# Reading an antibody interface on a DUF1653 domain

## The target and its site

The target is a DUF1653 domain-containing protein from Eubacteriales; the sequence used here may be only one domain of it. DUF stands for "domain of unknown function".

Target sequence: MRNGVYAVYKGKEYEAGRSVESNVIVLRSYNPNDVSKGFSLYKGIVYVKRVQRSELEEVYRISTFADYKGIKLRAMKEDRGKILLVGIVGDYRIFESLGMKMVDKGVYEKWVDKSDVTAIYEEKEPL

The binder is an antibody Fv, a VH paired with a VL. Residues are numbered sequentially along each chain, not by an antibody scheme.

Starting design, VH and VL: VH: QVQLVQSGAEVKKPGSSVKVSCKASGYTFTGYYINWVRQAPGQGLEWMGRVRPASGNTDYAEKFKKRVTITADKSTSTAYMELSSLRSEDTAVYYCARQGPNTYAFDYWGQGTLVTVSS VL: EIVLTQSPDFQSVTPKEKVTITCSANSAIYNVYWYQQKPDQSPKLWVHGLNLLESGVPSRFSGSGSGTDFTLTINSLEAEDAATYYCHHGNHRTSTFGGGTKVEIK

The structures and the outcomes below are all computed, not measured, so real binding could turn out differently.

The site combines strands, loops and a short helix. Its strands carry target residues Asp67, Ile71, Lys72, Tyr121 and Glu123, the loops add Lys69 and Val89, and the helix presents Arg93, Ile94, Phe95, Ser97 and Leu98. It is therefore a mixed surface, with charges beside greasy patches.

In the starting model, VH covers the charged strands. Tyr33 hydrogen-bonds to target Lys72 and Glu123, Arg52 forms a salt bridge with Glu123, and CDR-H3 reaches Lys72, Val89 and Phe95. VL lies over Lys69 and the helix, while its His92 meets Asp67. Each round below is compared with the template, the best design so far.

## CDR-H2 and CDR-H3 over the strands

The first round pairs two VH substitutions, Ser55Gly/Tyr104Asn. It is predicted to weaken binding, and the template stays as it is. Ser55, in CDR-H2, only grazes target Lys124 and Pro126. Tyr104, in CDR-H3, does much more: it hydrogen-bonds to Asp67 and Tyr121 and lies against Asp67 and Lys72. The variant has no reliable modelled placement, so its new contacts cannot be read. The smaller Asn104 probably fills less of this space, though the pairing leaves the cause open.

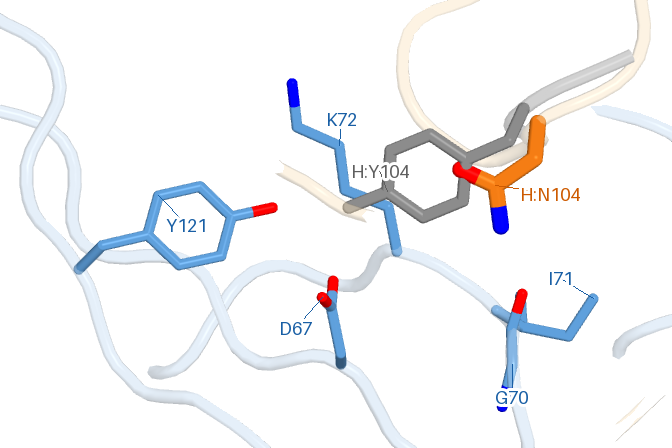
VH Tyr104Asn, laid onto the earlier design's pose, with the old side chain in gray, the new one in orange and target residues Asp67, Gly70, Ile71, Lys72 and Tyr121 in blue. The close-ups each come from a single predicted structure, whose polar contacts are dashed; the text follows the consensus of the predictions, so the two can differ.

## CDR-L1 and CDR-L2 beside the helix

The next round moves to VL with Tyr30Phe/Leu50Phe. This pair scores far above the template and replaces it. In CDR-L1, residue 30 rests on target Lys69 as Tyr and extends to Gly70 as Phe. In CDR-L2, Leu50 touches only Leu98, whereas Phe50 spans Ile71, Ile94, Ser97 and Leu98. A larger nonpolar ring plausibly suits this largely greasy patch, but the two substitutions are not separated.

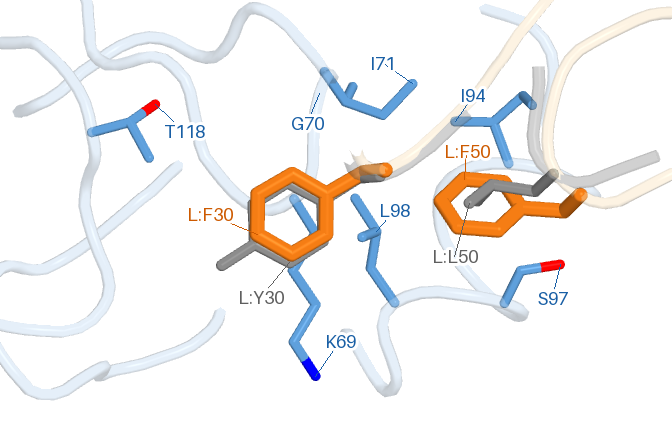
VL Leu50Phe and Tyr30Phe, with target residues Lys69, Gly70, Ile71, Ile94, Ser97, Leu98 and Thr118.

## The charged strand and the helix edge

VH Arg52Lys is tried with VL Asn91His. The pair is expected to be a far weaker binder and is dropped. Arg52, in CDR-H2, makes a salt bridge with target Glu123 while sitting near the like-charged Lys72. Asn91, in CDR-L3, has only a slight contact with Asp67. No dependable pose emerges for the variant. Lys keeps the positive charge of Arg, so loss of charge at position 52 cannot be the explanation.

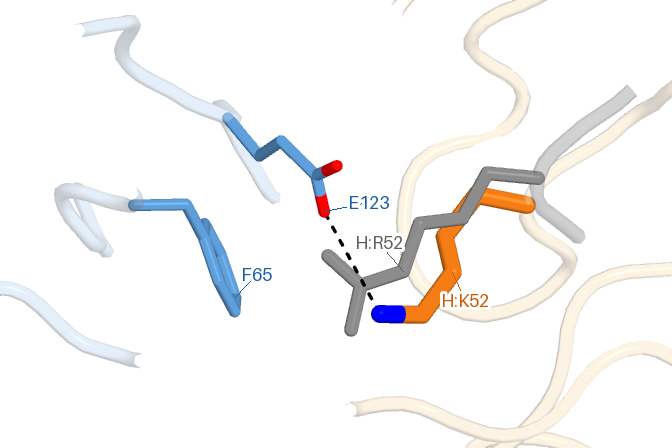
VH Arg52Lys, with target residues Phe65 and Glu123.

VH Asn57Glu joins VL Leu52Trp in the following round. It is computed to be strongly unfavorable, and the template is kept. Asn57, in CDR-H2, lightly touches target Glu123 and Lys124; Leu52, in CDR-L2, packs against Arg93 and Ile94. The variant's placement is unresolved. Bulky Trp may be too large for the space Leu fills, but Glu57 also brings a negative charge near Glu123, and the round cannot tell the two apart.

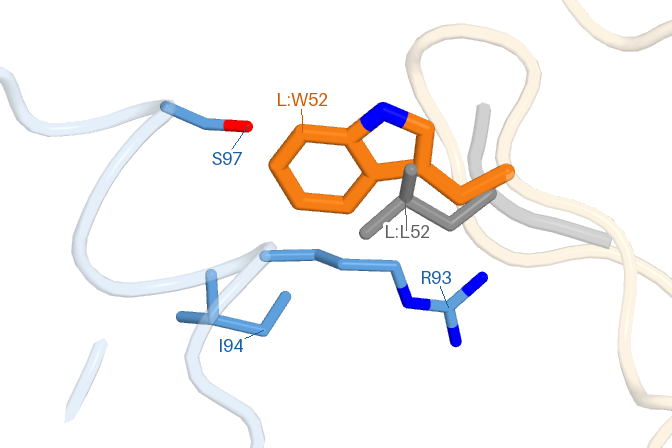
VL Leu52Trp, laid onto the earlier design's pose, with target residues Arg93, Ile94 and Ser97.

## Two neighbors in CDR-H3

Both substitutions now fall in one VH loop: Asn102Gly/Tyr104His. The result scores far below the template, which is unchanged. The Asn102 side chain hydrogen-bonds to the backbone of target Lys72 and packs on Phe95, and Tyr104 holds its contacts with Asp67, Lys72 and Tyr121. The model gives no trustworthy pose for the replacements. Gly has no side chain with which to repeat the Asn102 contacts, a likely part of the loss, while His104 is again smaller than Tyr.

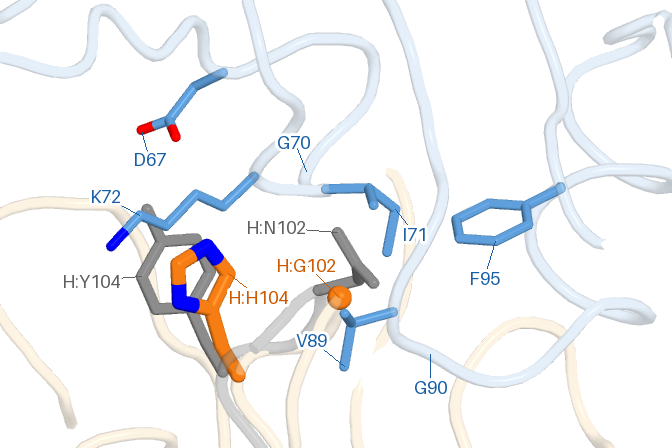
VH Asn102Gly and Tyr104His, with target residues Asp67, Gly70, Ile71, Lys72, Val89, Gly90 and Phe95.

## The VL aromatic pair

Phe30Arg/Phe50Trp changes both VL aromatics at once. It is predicted to weaken binding greatly, so both Phe residues remain. Phe30 lies on target Lys69 and Gly70, and Phe50 covers Ile71, Ile94, Ser97 and Leu98. The variant's pose is too uncertain to describe. Arg30 would put a positive charge beside Lys69, which likely repels it; whether Trp50 also does harm cannot be told from this pair.

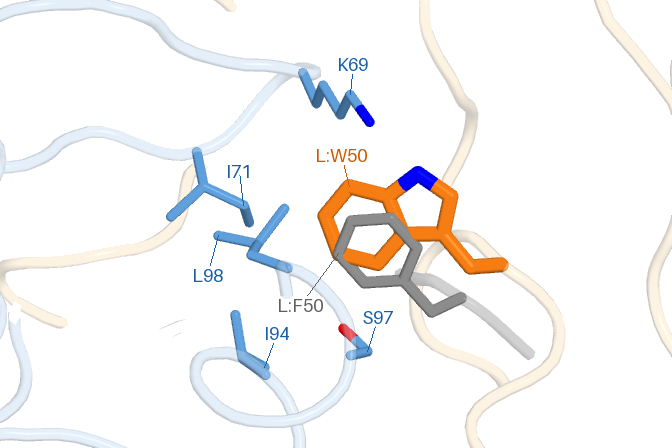
VL Phe50Trp, with target residues Lys69, Ile71, Ile94, Ser97 and Leu98.

## VH around Lys72 and Glu123

The VH pair here is Tyr33Lys/Ser55Asp. It is expected to be a much weaker binder, and neither change is carried forward. Tyr33, in CDR-H1, hydrogen-bonds to target Lys72 and Glu123. Lys33 instead gains a salt bridge with Glu123 but sits close to the like-charged Lys72, a probable cost. Asp55 packs on Pro126, where Ser55 made only faint contacts with Lys124, Glu125 and Pro126. Arg52 also moves out of its close approach to Lys72. The new salt bridge evidently does not make up the difference in the prediction.

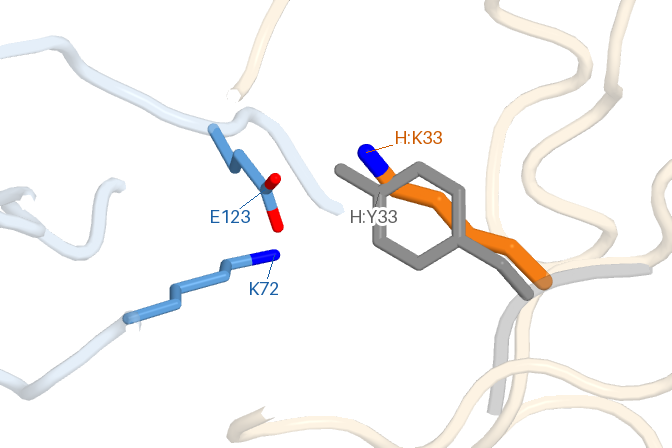
VH Tyr33Lys, with target residues Lys72 and Glu123.

## CDR-H3 and CDR-L2 together

VH Asn102Tyr and VL Leu52Trp come next. Their combination is computed to be highly unfavorable, leaving the template in place. Tyr102 trades the hydrogen bond to the Lys72 backbone and the packing on Phe95 for contacts with target Leu73, Arg74 and Ile88. Trp52 stays on Arg93 but loses Ile94, and Phe50 loses its contact with Ser97. The larger side chains perhaps fit only by displacing existing contacts, though their separate effects are unknown.

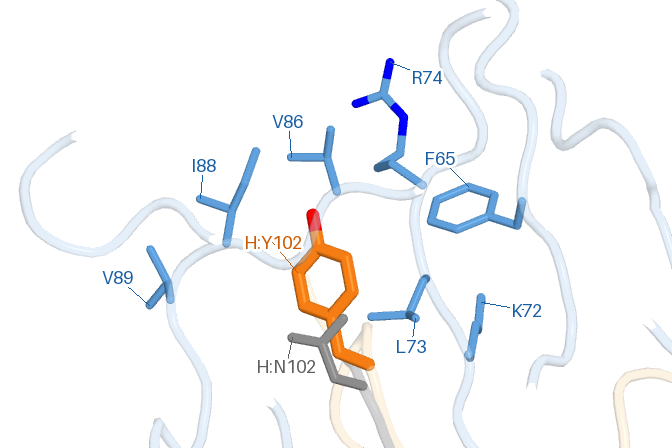
VH Asn102Tyr, with target residues Phe65, Lys72, Leu73, Arg74, Val86, Ile88 and Val89.

## The loops at VL 31 and 51

VL Asn31Leu/Asn51Gly is the next pair. It is predicted to strengthen binding and becomes the template. In CDR-L1, Asn31 only brushes target Lys69 and Gly70, and Leu31 touches Lys69 and Ile71 just as lightly. Position 51, in CDR-L2, has no steady target contact before or after. Elsewhere, VH Pro101 now packs on Val89, and Asn102 adds a backbone-to-backbone hydrogen bond with Lys72, while VL Phe50 loses Ile94. Nonpolar Leu may suit the neighborhood of Ile71, but the direct contacts alone do not account for the gain.

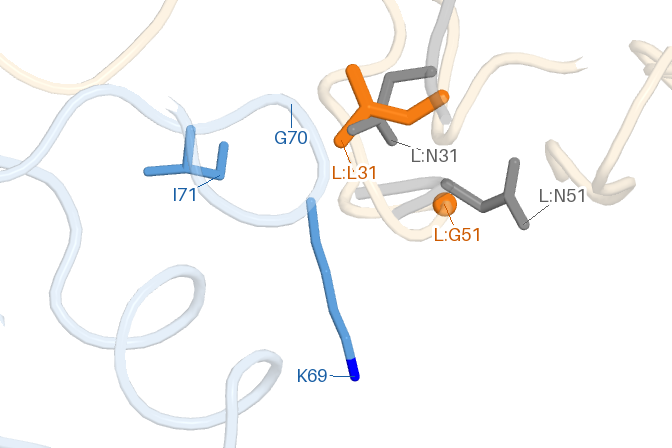
VL Asn31Leu and Asn51Gly, with target residues Lys69, Gly70 and Ile71.

## VH 102 with its VL partners

VH Asn102Ser is joined by VL Phe30Tyr. This round scores far below the template and is set aside. Ser102 still packs on target Phe95, but its side chain now hydrogen-bonds to the backbone of Val89, and both hydrogen bonds with Lys72 are gone. Tyr30 remains on Lys69. The whole pose shifts, so the contacts cannot assign the loss to one residue; the shorter Ser side chain is one possible contributor.

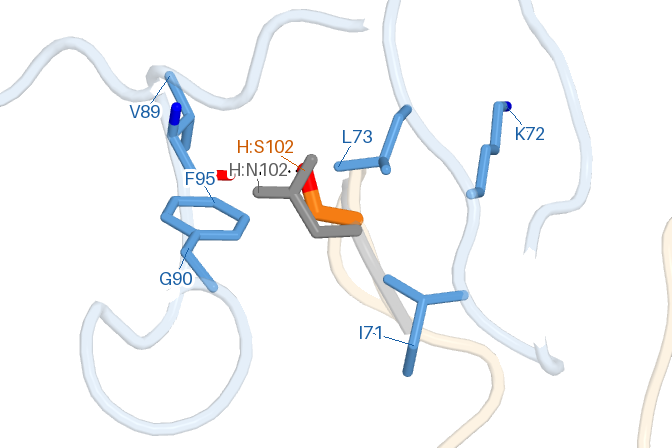
VH Asn102Ser, with target residues Ile71, Lys72, Leu73, Val89, Gly90 and Phe95.

A different residue at the same VH position, Asn102Asp, is paired with VL Asn91Tyr. Binding is predicted to weaken severely, and the template holds. Asn102 contributes the Lys72 hydrogen bonds and the Phe95 packing, while Asn91 barely reaches target Asp67. No firm placement is available for the variant. Asp is close to Asn in size, so the added negative charge is the more likely problem at 102, if that position is responsible.

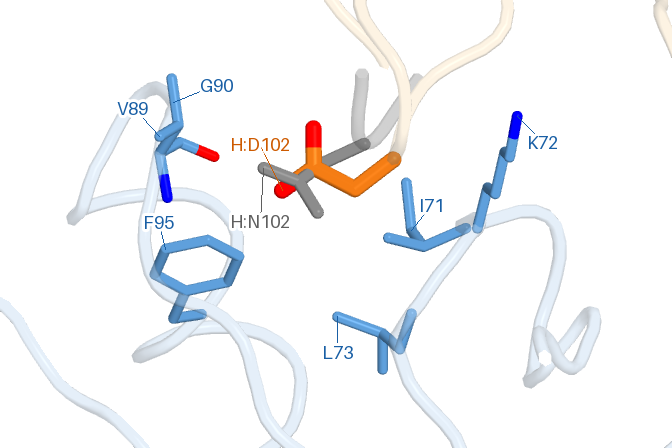
VH Asn102Asp, laid onto the earlier design's pose, with target residues Ile71, Lys72, Leu73, Val89, Gly90 and Phe95.

## VH 104 with its VL partners

VH Tyr104Thr and VL His48Trp are made together. The pair is expected to be a far weaker binder, and the template does not change. Tyr104 still bridges target Asp67, Lys72 and Tyr121; His48, a framework residue, packs on Ile94. The variant cannot be placed with confidence. Thr keeps a hydroxyl but lacks the aromatic ring, which suggests that a hydroxyl alone is not enough at 104, although Trp48 may share the blame.

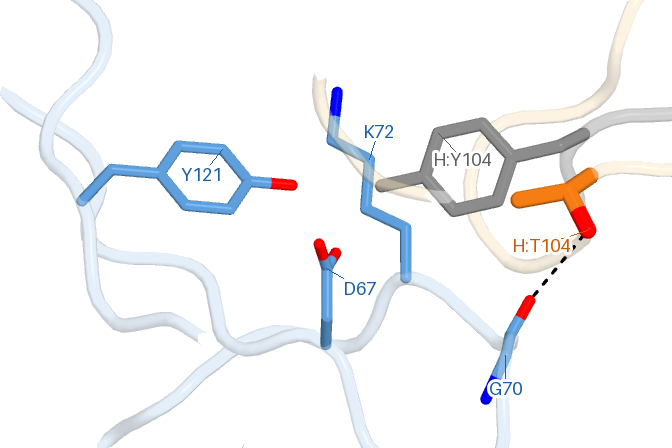
VH Tyr104Thr, with target residues Asp67, Gly70, Lys72 and Tyr121.

VH Tyr104Gly then appears beside VL Phe30Leu. It is computed to be very unfavorable and goes no further. The contacts at stake are those of Tyr104 with target Asp67, Lys72 and Tyr121, and of Phe30 with Lys69. Again the modelled pose is not dependable. Gly removes the Tyr side chain altogether, a likely source of loss, while Leu30 gives up an aromatic ring.

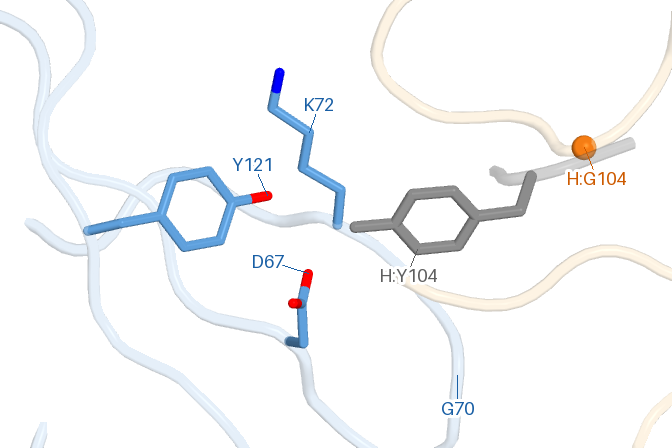
VH Tyr104Gly, with target residues Asp67, Gly70, Lys72 and Tyr121.

## VL 92, 30 and 31

VL Phe30Leu returns, this time with His92Arg. The round scores far below the template, which carries on unaltered. His92, in CDR-L3, hydrogen-bonds to target Asp67 through both its backbone and its side chain, and packs on Ala119 and Tyr121. The variant's contacts are unresolved. Arg could in principle attract Asp67, so opposite charge by itself does not appear sufficient here. Leu30 clouds the reading.

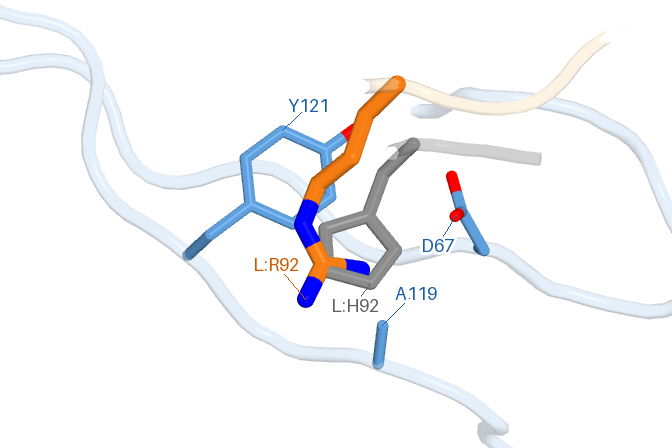
VL His92Arg, with target residues Asp67, Ala119 and Tyr121.

VL Phe30Tyr/Leu31Asn restores the starting residues at both positions. It is predicted to weaken binding by a wide margin, and Phe30 and Leu31 stay. Tyr30 keeps its place on target Lys69, and the Asn31 side chain gains a hydrogen bond to the Lys69 backbone. However, the pose shifts, and VH Asn102 loses its backbone-to-backbone bond with Lys72. Greater polarity may suit this corner poorly, but the local contacts do not explain so large a drop.

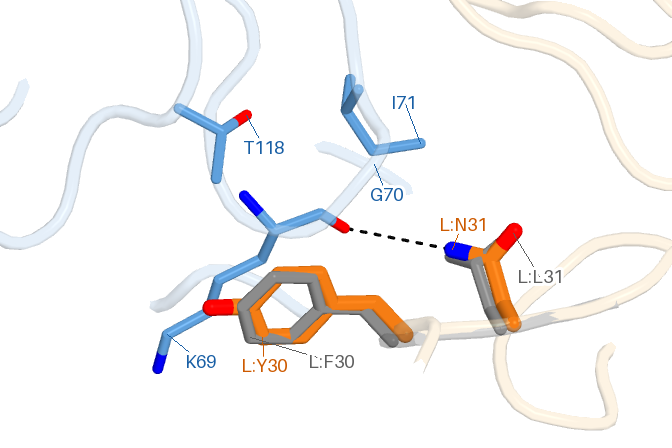
VL Phe30Tyr and Leu31Asn, with target residues Lys69, Gly70, Ile71 and Thr118.

## CDR-H3 and the CDR-L2 backbone

VH Asn102Asp is tested again, now with VL Leu53Tyr. The pair is expected to bind far more weakly, and the template is retained. Asn102 has the same Lys72 and Phe95 contacts as before; Leu53 hydrogen-bonds to target Arg93 through its backbone. The variant lacks a reliable pose. Since that Leu53 bond does not depend on its side chain, the contacts offer no clear reason for Tyr53 to fail, and Asp102 remains a suspect.

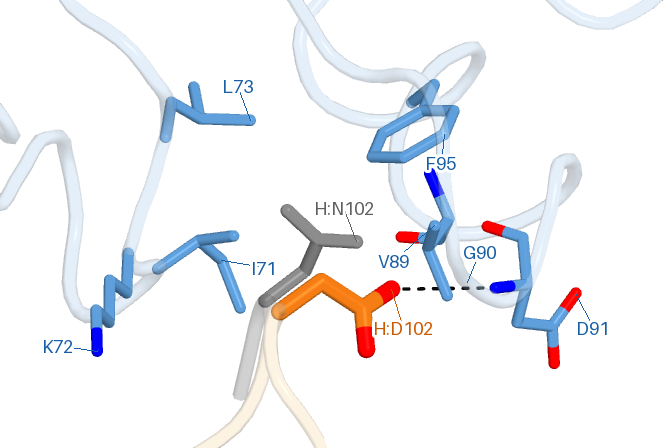
VH Asn102Asp, with target residues Ile71, Lys72, Leu73, Val89, Gly90, Asp91 and Phe95.

## The VH edge at 55 and 101

VH Ser55Asp/Pro101Thr joins CDR-H2 to CDR-H3. It is computed to be favorable and becomes the template. Asp55 packs on target Pro126, replacing the faint contacts of Ser55, and Thr101 stays on Val89 just as Pro101 did. Tyr33 gains packing on Glu123 but gives up its hydrogen bond to Lys72, and VL Leu31 now packs on Ile71. These modest changes fit a gain without showing which substitution supplies it.

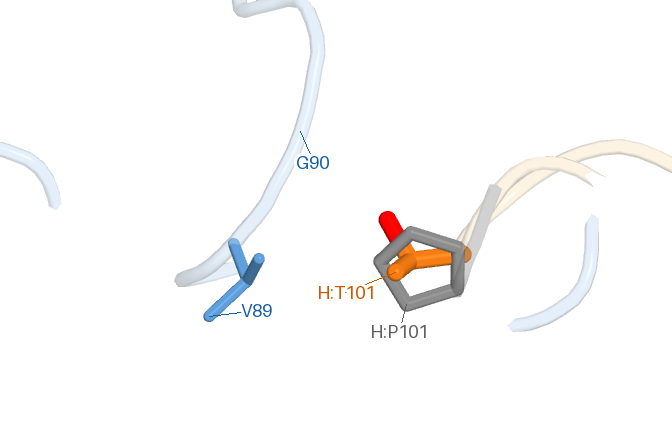
VH Pro101Thr, with target residues Val89 and Gly90.

## The assembled interface

The best design overall is this last template, which carries VH Ser55Asp and Pro101Thr with VL Tyr30Phe, Asn31Leu, Leu50Phe and Asn51Gly. It is predicted to be a far stronger binder than the starting design.

Best design, VH and VL: VH: QVQLVQSGAEVKKPGSSVKVSCKASGYTFTGYYINWVRQAPGQGLEWMGRVRPADGNTDYAEKFKKRVTITADKSTSTAYMELSSLRSEDTAVYYCARQGTNTYAFDYWGQGTLVTVSS VL: EIVLTQSPDFQSVTPKEKVTITCSANSAIFLVYWYQQKPDQSPKLWVHGFGLLESGVPSRFSGSGSGTDFTLTINSLEAEDAATYYCHHGNHRTSTFGGGTKVEIK

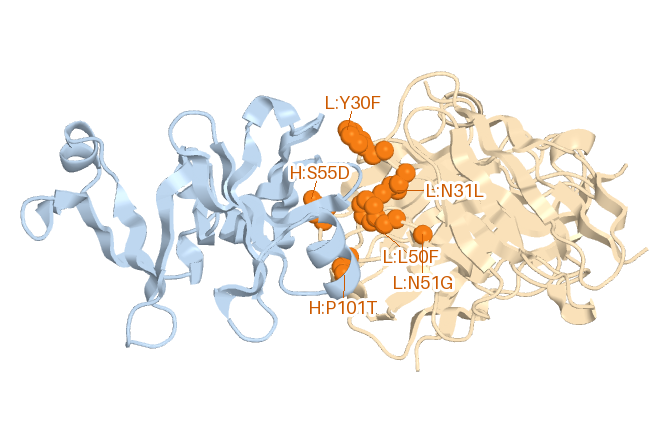
The whole final complex, with the target in pale blue, the binder in pale orange and the side chains that differ from the start as orange spheres.

## What this target wants from a binder

On VH, the predictions favor keeping Tyr104 against target Asp67, Lys72 and Tyr121. Asn, His, Thr and Gly are all smaller, and every round containing one of them falls, always with a partner substitution. Asn102 looks similarly demanding: a neutral side chain that reaches the Lys72 backbone and packs on Phe95 is favored over Gly, Tyr, Ser or Asp, with the same caveat about partners.

Near Glu123, the predictions favor Arg52 and Tyr33. Lys does poorly at both positions in paired rounds, so a positive charge alone is not a safe substitute. At the edge, Asp55 appears in one losing pair and one winning pair, so its value depends on context or partner; Thr101 is acceptable on Val89 in the winning pair.

On VL, the favored pattern is nonpolar: Phe50 over Ile71, Ser97 and Leu98, Leu52 on Arg93 and Ile94, and Leu31 by Ile71. Phe is the preferred residue at 30, on Lys69, where rounds with Arg, Leu or a return to Tyr all fall. Trp is best avoided at 50 and 52, though neither was tested alone. His92 should stay on Asp67, and the Leu53 backbone bond to Arg93 is worth preserving.

The broad lesson is to match polar and aromatic VH residues to the charged strands, and nonpolar VL residues to the helix and Ile71. Extra charge or bulk in the central contacts is a risk in these predictions, even when it brings a new contact. Single substitutions would be the clearest way to settle what the pairs leave open.